Designing a nanobody against the ribonuclease P protein

The target was the ribonuclease P protein component from Planctomycetota: MSFRFSKAVRVRRSAEFTIAIRRGACAADGTLVLFAVPSHPEAAARIGITIPKKTGNAVVRNRWKRLIRESFRTQVDRIPKGYDYIVRPKKNAAPNGAAIMRSIPKLATRAVAKG

The starting nanobody, numbered sequentially rather than by an antibody scheme: EVQLLESGGGEVQPGGSLRLSCAASGFTISDYFMSWYRQAPGKQREWVSTIYERDYTSYAESVKGRFTISRDNAKNTLYLQMSSLRAEDTAVYYCAAIDPFRGFGRVKNEALYKYWGQGTLVTVKP

This is the structural model for those sequences.
Amino acid sequence: MSFRFSKAVRVRRSAEFTIAIRRGACAADGTLVLFAVPSHPEAAARIGITIPKKTGNAVVRNRWKRLIRESFRTQVDRIPKGYDYIVRPKKNAAPNGAAIMRSIPKLATRAVAKG
Amino acid sequence: EVQLLESGGGEVQPGGSLRLSCAASGFTISDYFMSWYRQAPGKQREWVSTIYERDYTSYAESVKGRFTISRDNAKNTLYLQMSSLRAEDTAVYYCAAIDPFRGFGRVKNEALYKYWGQGTLVTVKP
């Protein structure tokens, strides 16, 4: 599994993913599952993307990564800062750009509120 | 068994330097916000510094520019480099760990800390 963002906005280590899933506050909808983990109140938001192999072939998984990355990048001002986010496709969801666009800021806000 | 063990305290002249260490066992310091607190004789324990995720740091105004918090995650050890020491820095120094959710915006609330060390005495001679 591979993540591609600028270093300023990505979570890369598998240990960080494990911490986020185990300790993070979670929100989900029909498109995505999102975890939020506190970092520092002034830190820029970061995102890590995990795409299980069962989600689909490389083309499908790369489409998921691209759409999630774009949604986060273009809406960073609507995503609470100070947190690291881990995002994965909801089981059986299709990679729909408009749905992902709506889901990222909504789920990020919801997850942070639960924390 | 969780343990935080501070070391490096001692006597030093005004203007001198010391480096404190805090070795952690039984948990992984990178899972927590890690802080130094200190307690001078007859005073309440006070917050000194915190290191957060991605090595963001914050400091009490009284030590800013003189103290540097750092950590080595591979050694599971927290550090405090103290420079330009003054008589008012004389205290028992404690390291402590707080869950990042509890500690977000609240690292100065000592009641929220999960793990505490035993402390190491720093004495700055008159």
């Amino acid at each position: 599994m591979s993540f591609r963002f600028s270093k300023a906005v990505r979570v890369r280590r598998s240990a960080e993913f494990t911490i986020a899933i185990r300790r993070g506050a979670c929100a989900a909808d029909g498109t995505l599952v999102l975890f939020a983990v506190p970092s520092h109140p002034e830190a820029a938001a970061r995102i890590g993307i995990t795409i299980p192999k069962k989600t689909g072939n490389a083309v499908v998984r790369n489409r998921w990564k691209r759409l999630i990355r774009e949604s986060f990048r273009t809406q960073v001002d609507r995503i609470p800062k100070g947190y690291d986010y881990i995002v994965r496709p909801k089981k059986n969801a299709a990679p729909n750009g408009a749905a992902i666009m709506r889901s990222i800021p909504k789920l990020a806000t919801r997850a942070v509120a639960k924390g | 068994e969780v343990q935080l063990l501070e070391s490096g305290g001692g006597e030093v002249q005004p203007g001198g330097s010391l480096r404190l260490s805090c070795a952690a066992s039984g948990f992984t310091i990178s899972d927590y916000f890690m802080s130094w607190y200190r307690q001078a004789p007859g005073k309440q324990r006070e917050w000194v510094s915190t290191i957060y995720e991605r090595d963001y740091t914050s400091y009490a105004e009284s030590v800013k520019g003189r103290f540097t918090i750092s950590r080595d995650n591979a050694k599971n050890t927290l550090y405090l480099q103290m420079s330009s020491l003054r008589a008012e820095d004389t205290a028992v120094y404690y390291c402590a760990a707080i869950d990042p959710f509890r500690g977000f915006g609240r690292v100065k609330n000592e009641a929220l800390y999960k793990y505490w060390g035993q402390g190491t005495l720093v004495t700055v001679k008159p």

All structures and effects on binding were predicted by computer, not measured.

The first mutant was F33H+F104Q. The nanobody's Phe33 had rested against target Pro38 and Ser39, and its Phe104 against target Pro38, His40, Pro41, Gly82 and Tyr83. Predicted binding was far weaker, so the starting design remained the reference, the best design so far. No reliable pose emerged, perhaps because more polar side chains covered the target's prolines poorly.

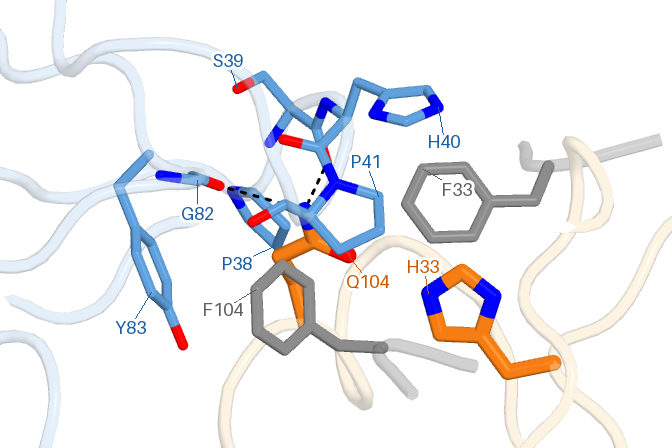
F33H+F104Q, with old side chains in gray, new ones in orange, and target residues including Pro38, His40 and Tyr83 in blue. The close-ups each come from a single predicted structure, whose polar contacts are dashed; the text goes by what most predictions agree on, which may be fewer bonds.

In Y32F+E53M, Tyr32 had made no steady contact, while Glu53 had touched target Ser39. This mutant outperformed the reference in silico and replaced it. Met53 reached target Ile19 as well as Ser39, while Phe32 still had no steady partner. Methionine may have suited the nonpolar isoleucine, though the edits were not separated.

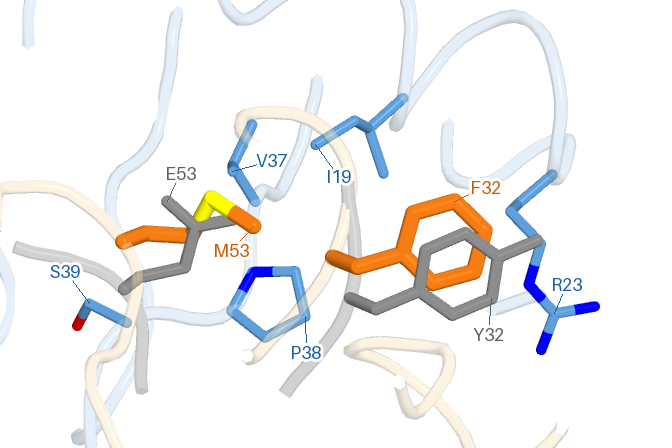
Y32F+E53M near target Ile19, Arg23 and Ser39.

T28W+S58D changed two residues without lasting target contacts. Predicted binding was stronger, and both edits were kept. Asp58 formed a hydrogen bond to target His40, whereas Trp28 made no steady contact. Pairing a carboxylate with histidine plausibly helped, but the gain belonged to the edits together.

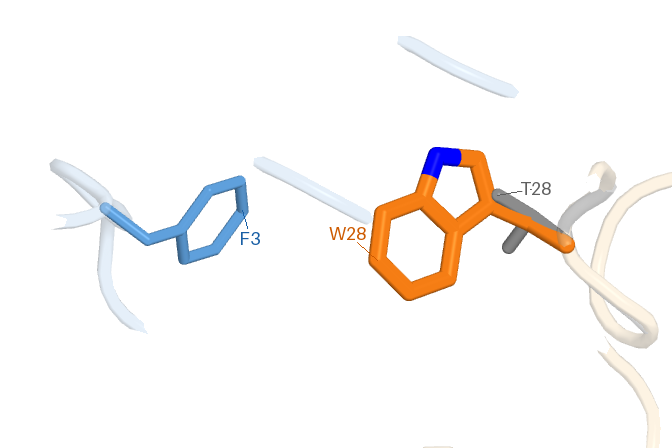
T28W near target Phe3, with the old binder laid onto the new pose.

D99G+F101Q+K114A edited the nanobody's CDR3 loop. Asp99 had formed a salt bridge with target Arg23, Phe101 had touched target Ile19, Arg23, Ala25, Pro38 and Gly115, and Lys114 had lacked a steady partner. The combination was predicted to strengthen binding and became the reference. Gly99 and Ala114 made no lasting contacts, but Gln101 hydrogen-bonded to the backbone of target Arg23 while still touching Pro38 and Gly115. Binder Asp31 and Phe32 also settled against target Arg23, and binder Arg54 bonded to the backbone of target Tyr83. These gains may have outweighed the lost salt bridge.

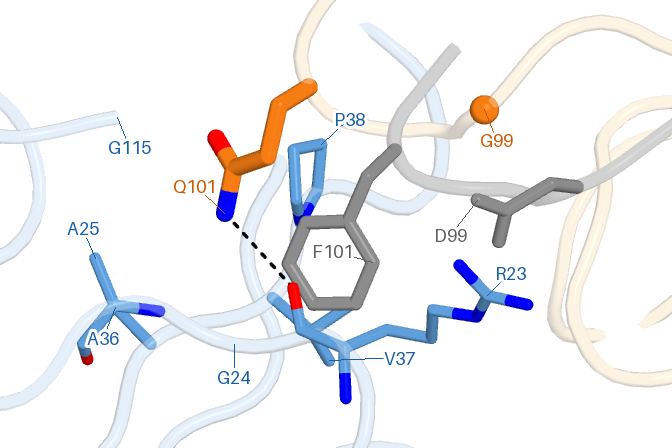
D99G+F101Q near target Arg23, Ala25, Pro38 and Gly115.

R54K exchanged one positive side chain for another. Arg54 had hydrogen-bonded to target Ser39 and the backbones of Ala44 and Tyr83, formed a salt bridge with target Asp84, and lain against the like-charged target Arg46. Predicted binding became much weaker, and the edit was dropped. The mutant could not be placed with confidence. Charge alone apparently did not suffice, probably because lysine cannot reproduce the spread of hydrogen bonds from arginine's flat guanidinium group.

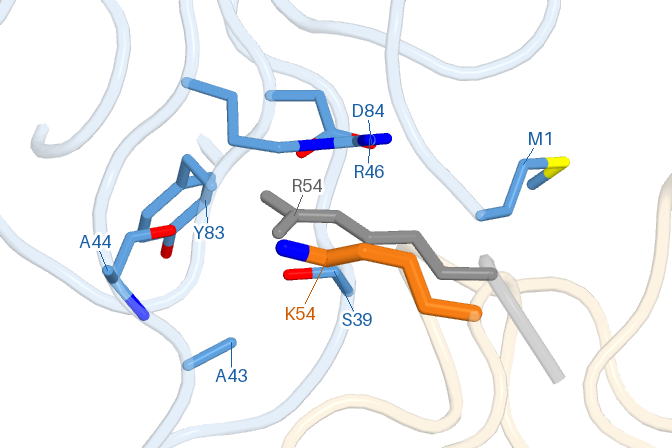
R54K near target Ser39, Ala44, Arg46, Tyr83 and Asp84.

M53S+R54V replaced the same arginine along with Met53, which had touched target Ile19 and Ser39. It greatly underperformed the reference in silico and was set aside. No dependable pose was found, but valine's side chain could supply neither hydrogen bonds nor a salt bridge, a likely part of the loss.

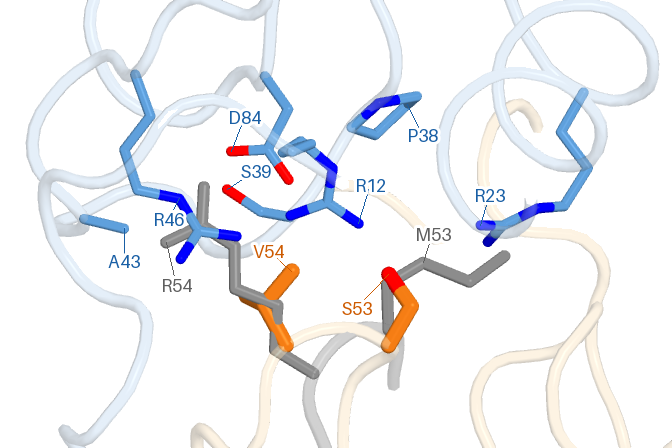
M53S+R54V near target Ser39, Arg46 and Asp84.

I29F altered a CDR1 residue with no steady target contact. The edit was predicted to strengthen binding and was carried forward. Phe29 had no steady partner either, but binder Trp28 now leaned on target Arg22, and binder Gln101 added a hydrogen bond to the backbone of target Ala36. The larger side chain may have acted indirectly, by adjusting how the loops sat.

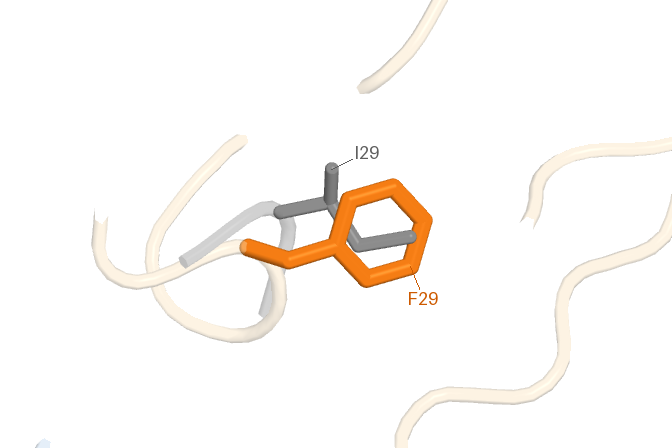
I29F, with no target residue close enough to be drawn.

In F32L+Y56H+Q101A, Phe32 had touched target Arg23, Tyr56 had met target His40 and Ala43, and Gln101 had bonded to the target backbone at Arg23 and Ala36. Predicted binding was far weaker, and the reference stood. The complex had no trustworthy pose. Losing aromatic surface and backbone hydrogen bonds could both have mattered.

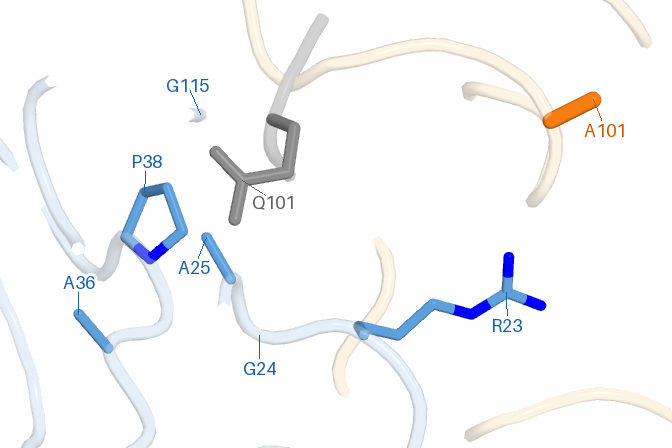
Q101A near target Arg23, Ala36 and Pro38, with the mutant laid onto the earlier design's pose.

W28T+Q101F restored two starting residues, replacing the tryptophan against target Arg22 and the glutamine bonded to the target backbone. The pair was predicted to weaken binding sharply and was not kept. The pose shifted, with Phe101 lying against target Ala20, Ala25, Val37 and Pro38. Binder Asp31 touched target Ser14 and lost its salt bridges to target Arg22 and Arg23. The ring's contacts apparently could not repay the lost polar interactions.

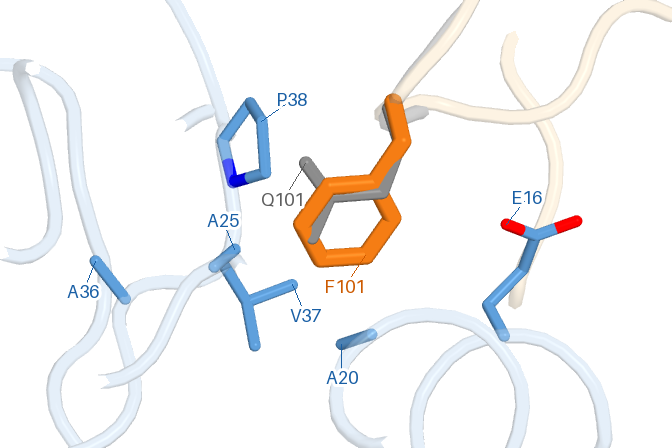
Q101F near target Ala20, Ala25, Val37 and Pro38, with the old binder laid onto the new pose.

M53Q+R54K changed Met53, by then touching only target Ser39, and Arg54, with its network around target Asp84. The mutant underperformed in silico by a wide margin and was discarded. Its placement was uncertain, as with R54K alone, suggesting that a neighboring glutamine could not compensate for the missing arginine.

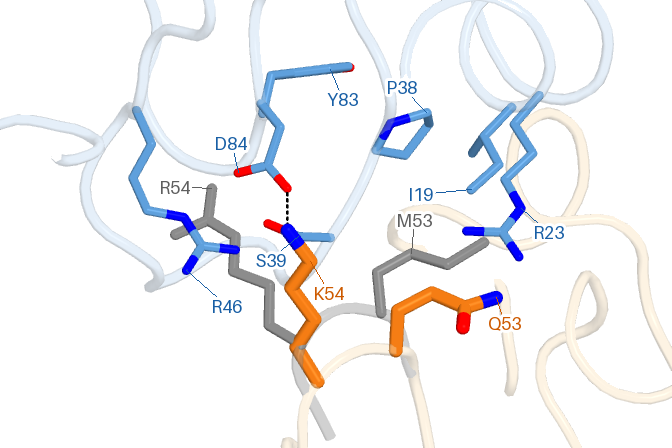
M53Q+R54K near target Ser39, Arg46, Tyr83 and Asp84.

F32L+R54Q replaced the ring against target Arg23 and the arginine paired with target Asp84. Predicted binding was much weaker, leaving the reference unchanged. No convincing pose resulted. Glutamine can form hydrogen bonds but probably lacked the necessary reach and charge, and the leucine may have added to the loss.

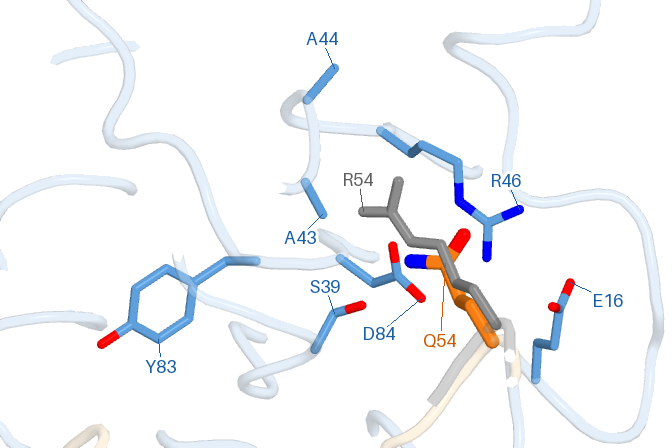
R54Q near target Ser39, Arg46 and Asp84, with the mutant laid onto the earlier design's pose.

In S30A+D31L+F104W, Ser30 had only grazed target Ile19, Asp31 had formed salt bridges with target Arg22 and Arg23, and Phe104 had covered the patch around target Pro38 and Tyr83. These edits were predicted to weaken binding greatly, and none was retained. The mutant had no well-defined pose. Leucine could not pair with the arginines, and tryptophan may have been too bulky.

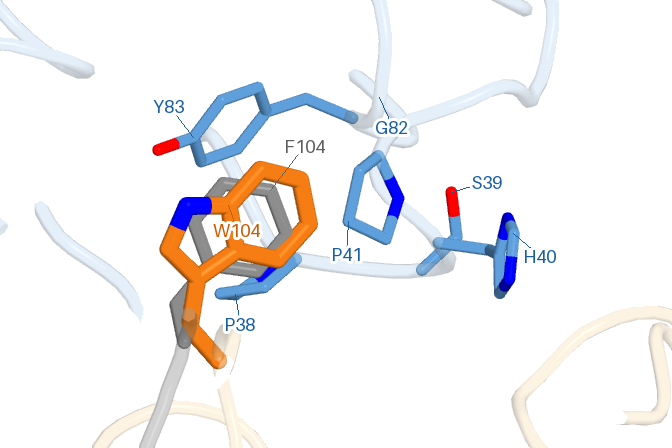
F104W near target Pro38, His40, Pro41 and Tyr83.

S30N+P100Y changed the same serine together with Pro100, which had nestled against target Arg23, Val37 and Pro38. In silico it fell far short of the reference, which was retained. Without a reliable pose, the contacts offered no explanation, though tyrosine might have crowded the interface or loosened a loop that proline had stiffened.

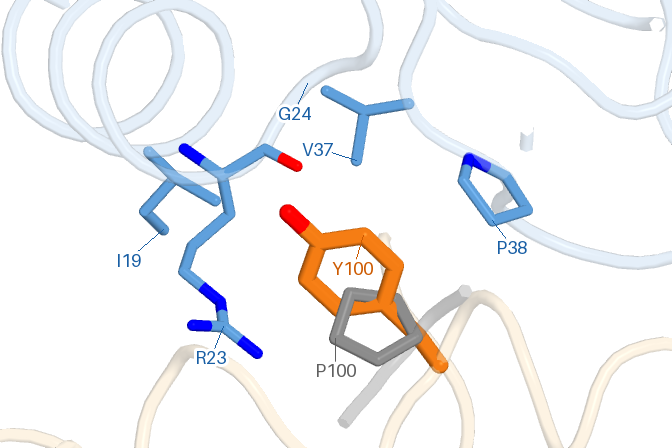
P100Y near target Arg23, Val37 and Pro38.

Q101F+F104A replaced the glutamine bonded to the target backbone and the ring spanning target Pro38, His40, Pro41, Gly82 and Tyr83. Predicted binding was far weaker, and both edits were dropped. Phe101 spread across target Gly24, Ala25, Ala36, Val37, Pro38, Tyr83 and Gly115, while Ala104 reached only target Pro38. Binder Arg54 lost its bond to the backbone of target Tyr83. A ring at 101 seemingly could not make up for the missing hydrogen bonds and the vacated patch.

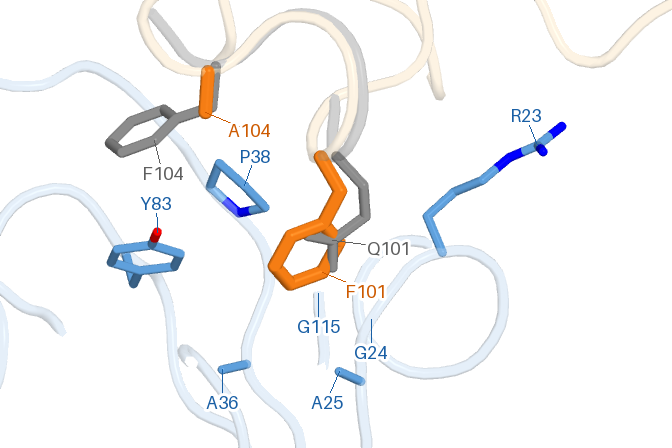
Q101F+F104A near target Ala25, Pro38, Tyr83 and Gly115.

In W28T+M53N, Trp28 had lain against target Arg22 and Met53 against target Ser39. The mutant underperformed in silico and was not adopted. Thr28 only brushed target Arg22. Asn53 still touched target Ser39 and added a hydrogen bond to the backbone of target Pro38, but binder Arg54 lost its bond to target Tyr83. The new bond may have been worth less than the contacts given up.

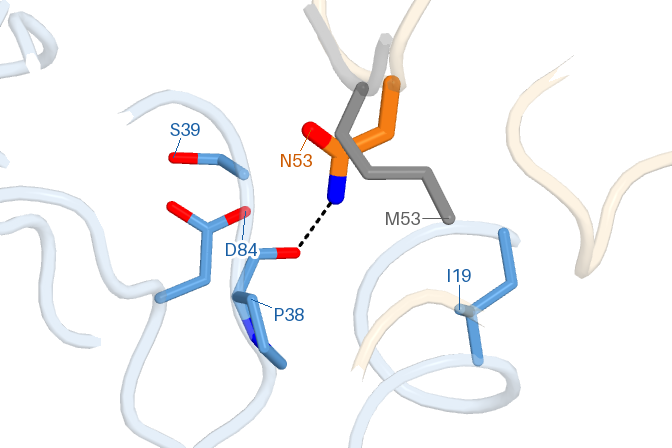
M53N near target Ile19, Pro38, Ser39 and Asp84.

The best design overall carried T28W+I29F+Y32F+E53M+S58D+D99G+F101Q+K114A, and its predicted binding was far stronger than that of the start, with a confidently modelled interface.

Its sequence was: EVQLLESGGGEVQPGGSLRLSCAASGFWFSDFFMSWYRQAPGKQREWVSTIYMRDYTDYAESVKGRFTISRDNAKNTLYLQMSSLRAEDTAVYYCAAIGPQRGFGRVKNEALYAYWGQGTLVTVKP

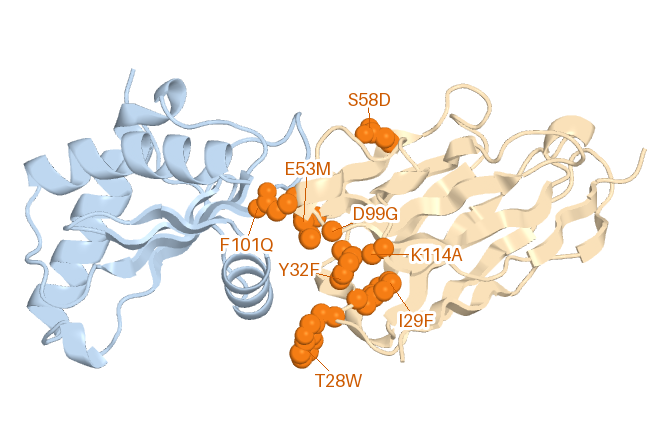
The whole final complex, with the target in pale blue, the binder in pale orange, and side chains that differ from the start as orange spheres.

Against this target, the predictions most clearly favored arginine at binder position 54, where it linked target Ser39, Asp84 and the nearby backbone and even lysine was no substitute. Evidence from combined edits favored phenylalanine at 104 over the patch around target Pro38 and Tyr83, glutamine at 101 to bond with the target backbone, proline at 100, and aspartate at 31 facing target Arg22 and Arg23.

Around these, the favored design set aromatic residues at 28 and 32 against those target arginines, methionine at 53 against target Ser39, and aspartate at 58 beside target His40, with phenylalanine at 29 apparently helping indirectly. Binder Phe33, Tyr52 and Tyr56 lined the target stretch from Pro38 to Ala43. The predictions disfavored mutants that replaced the binder's Arg54, shrank or enlarged its ring at 104, or traded its polar contacts at 31 and 101 for nonpolar side chains.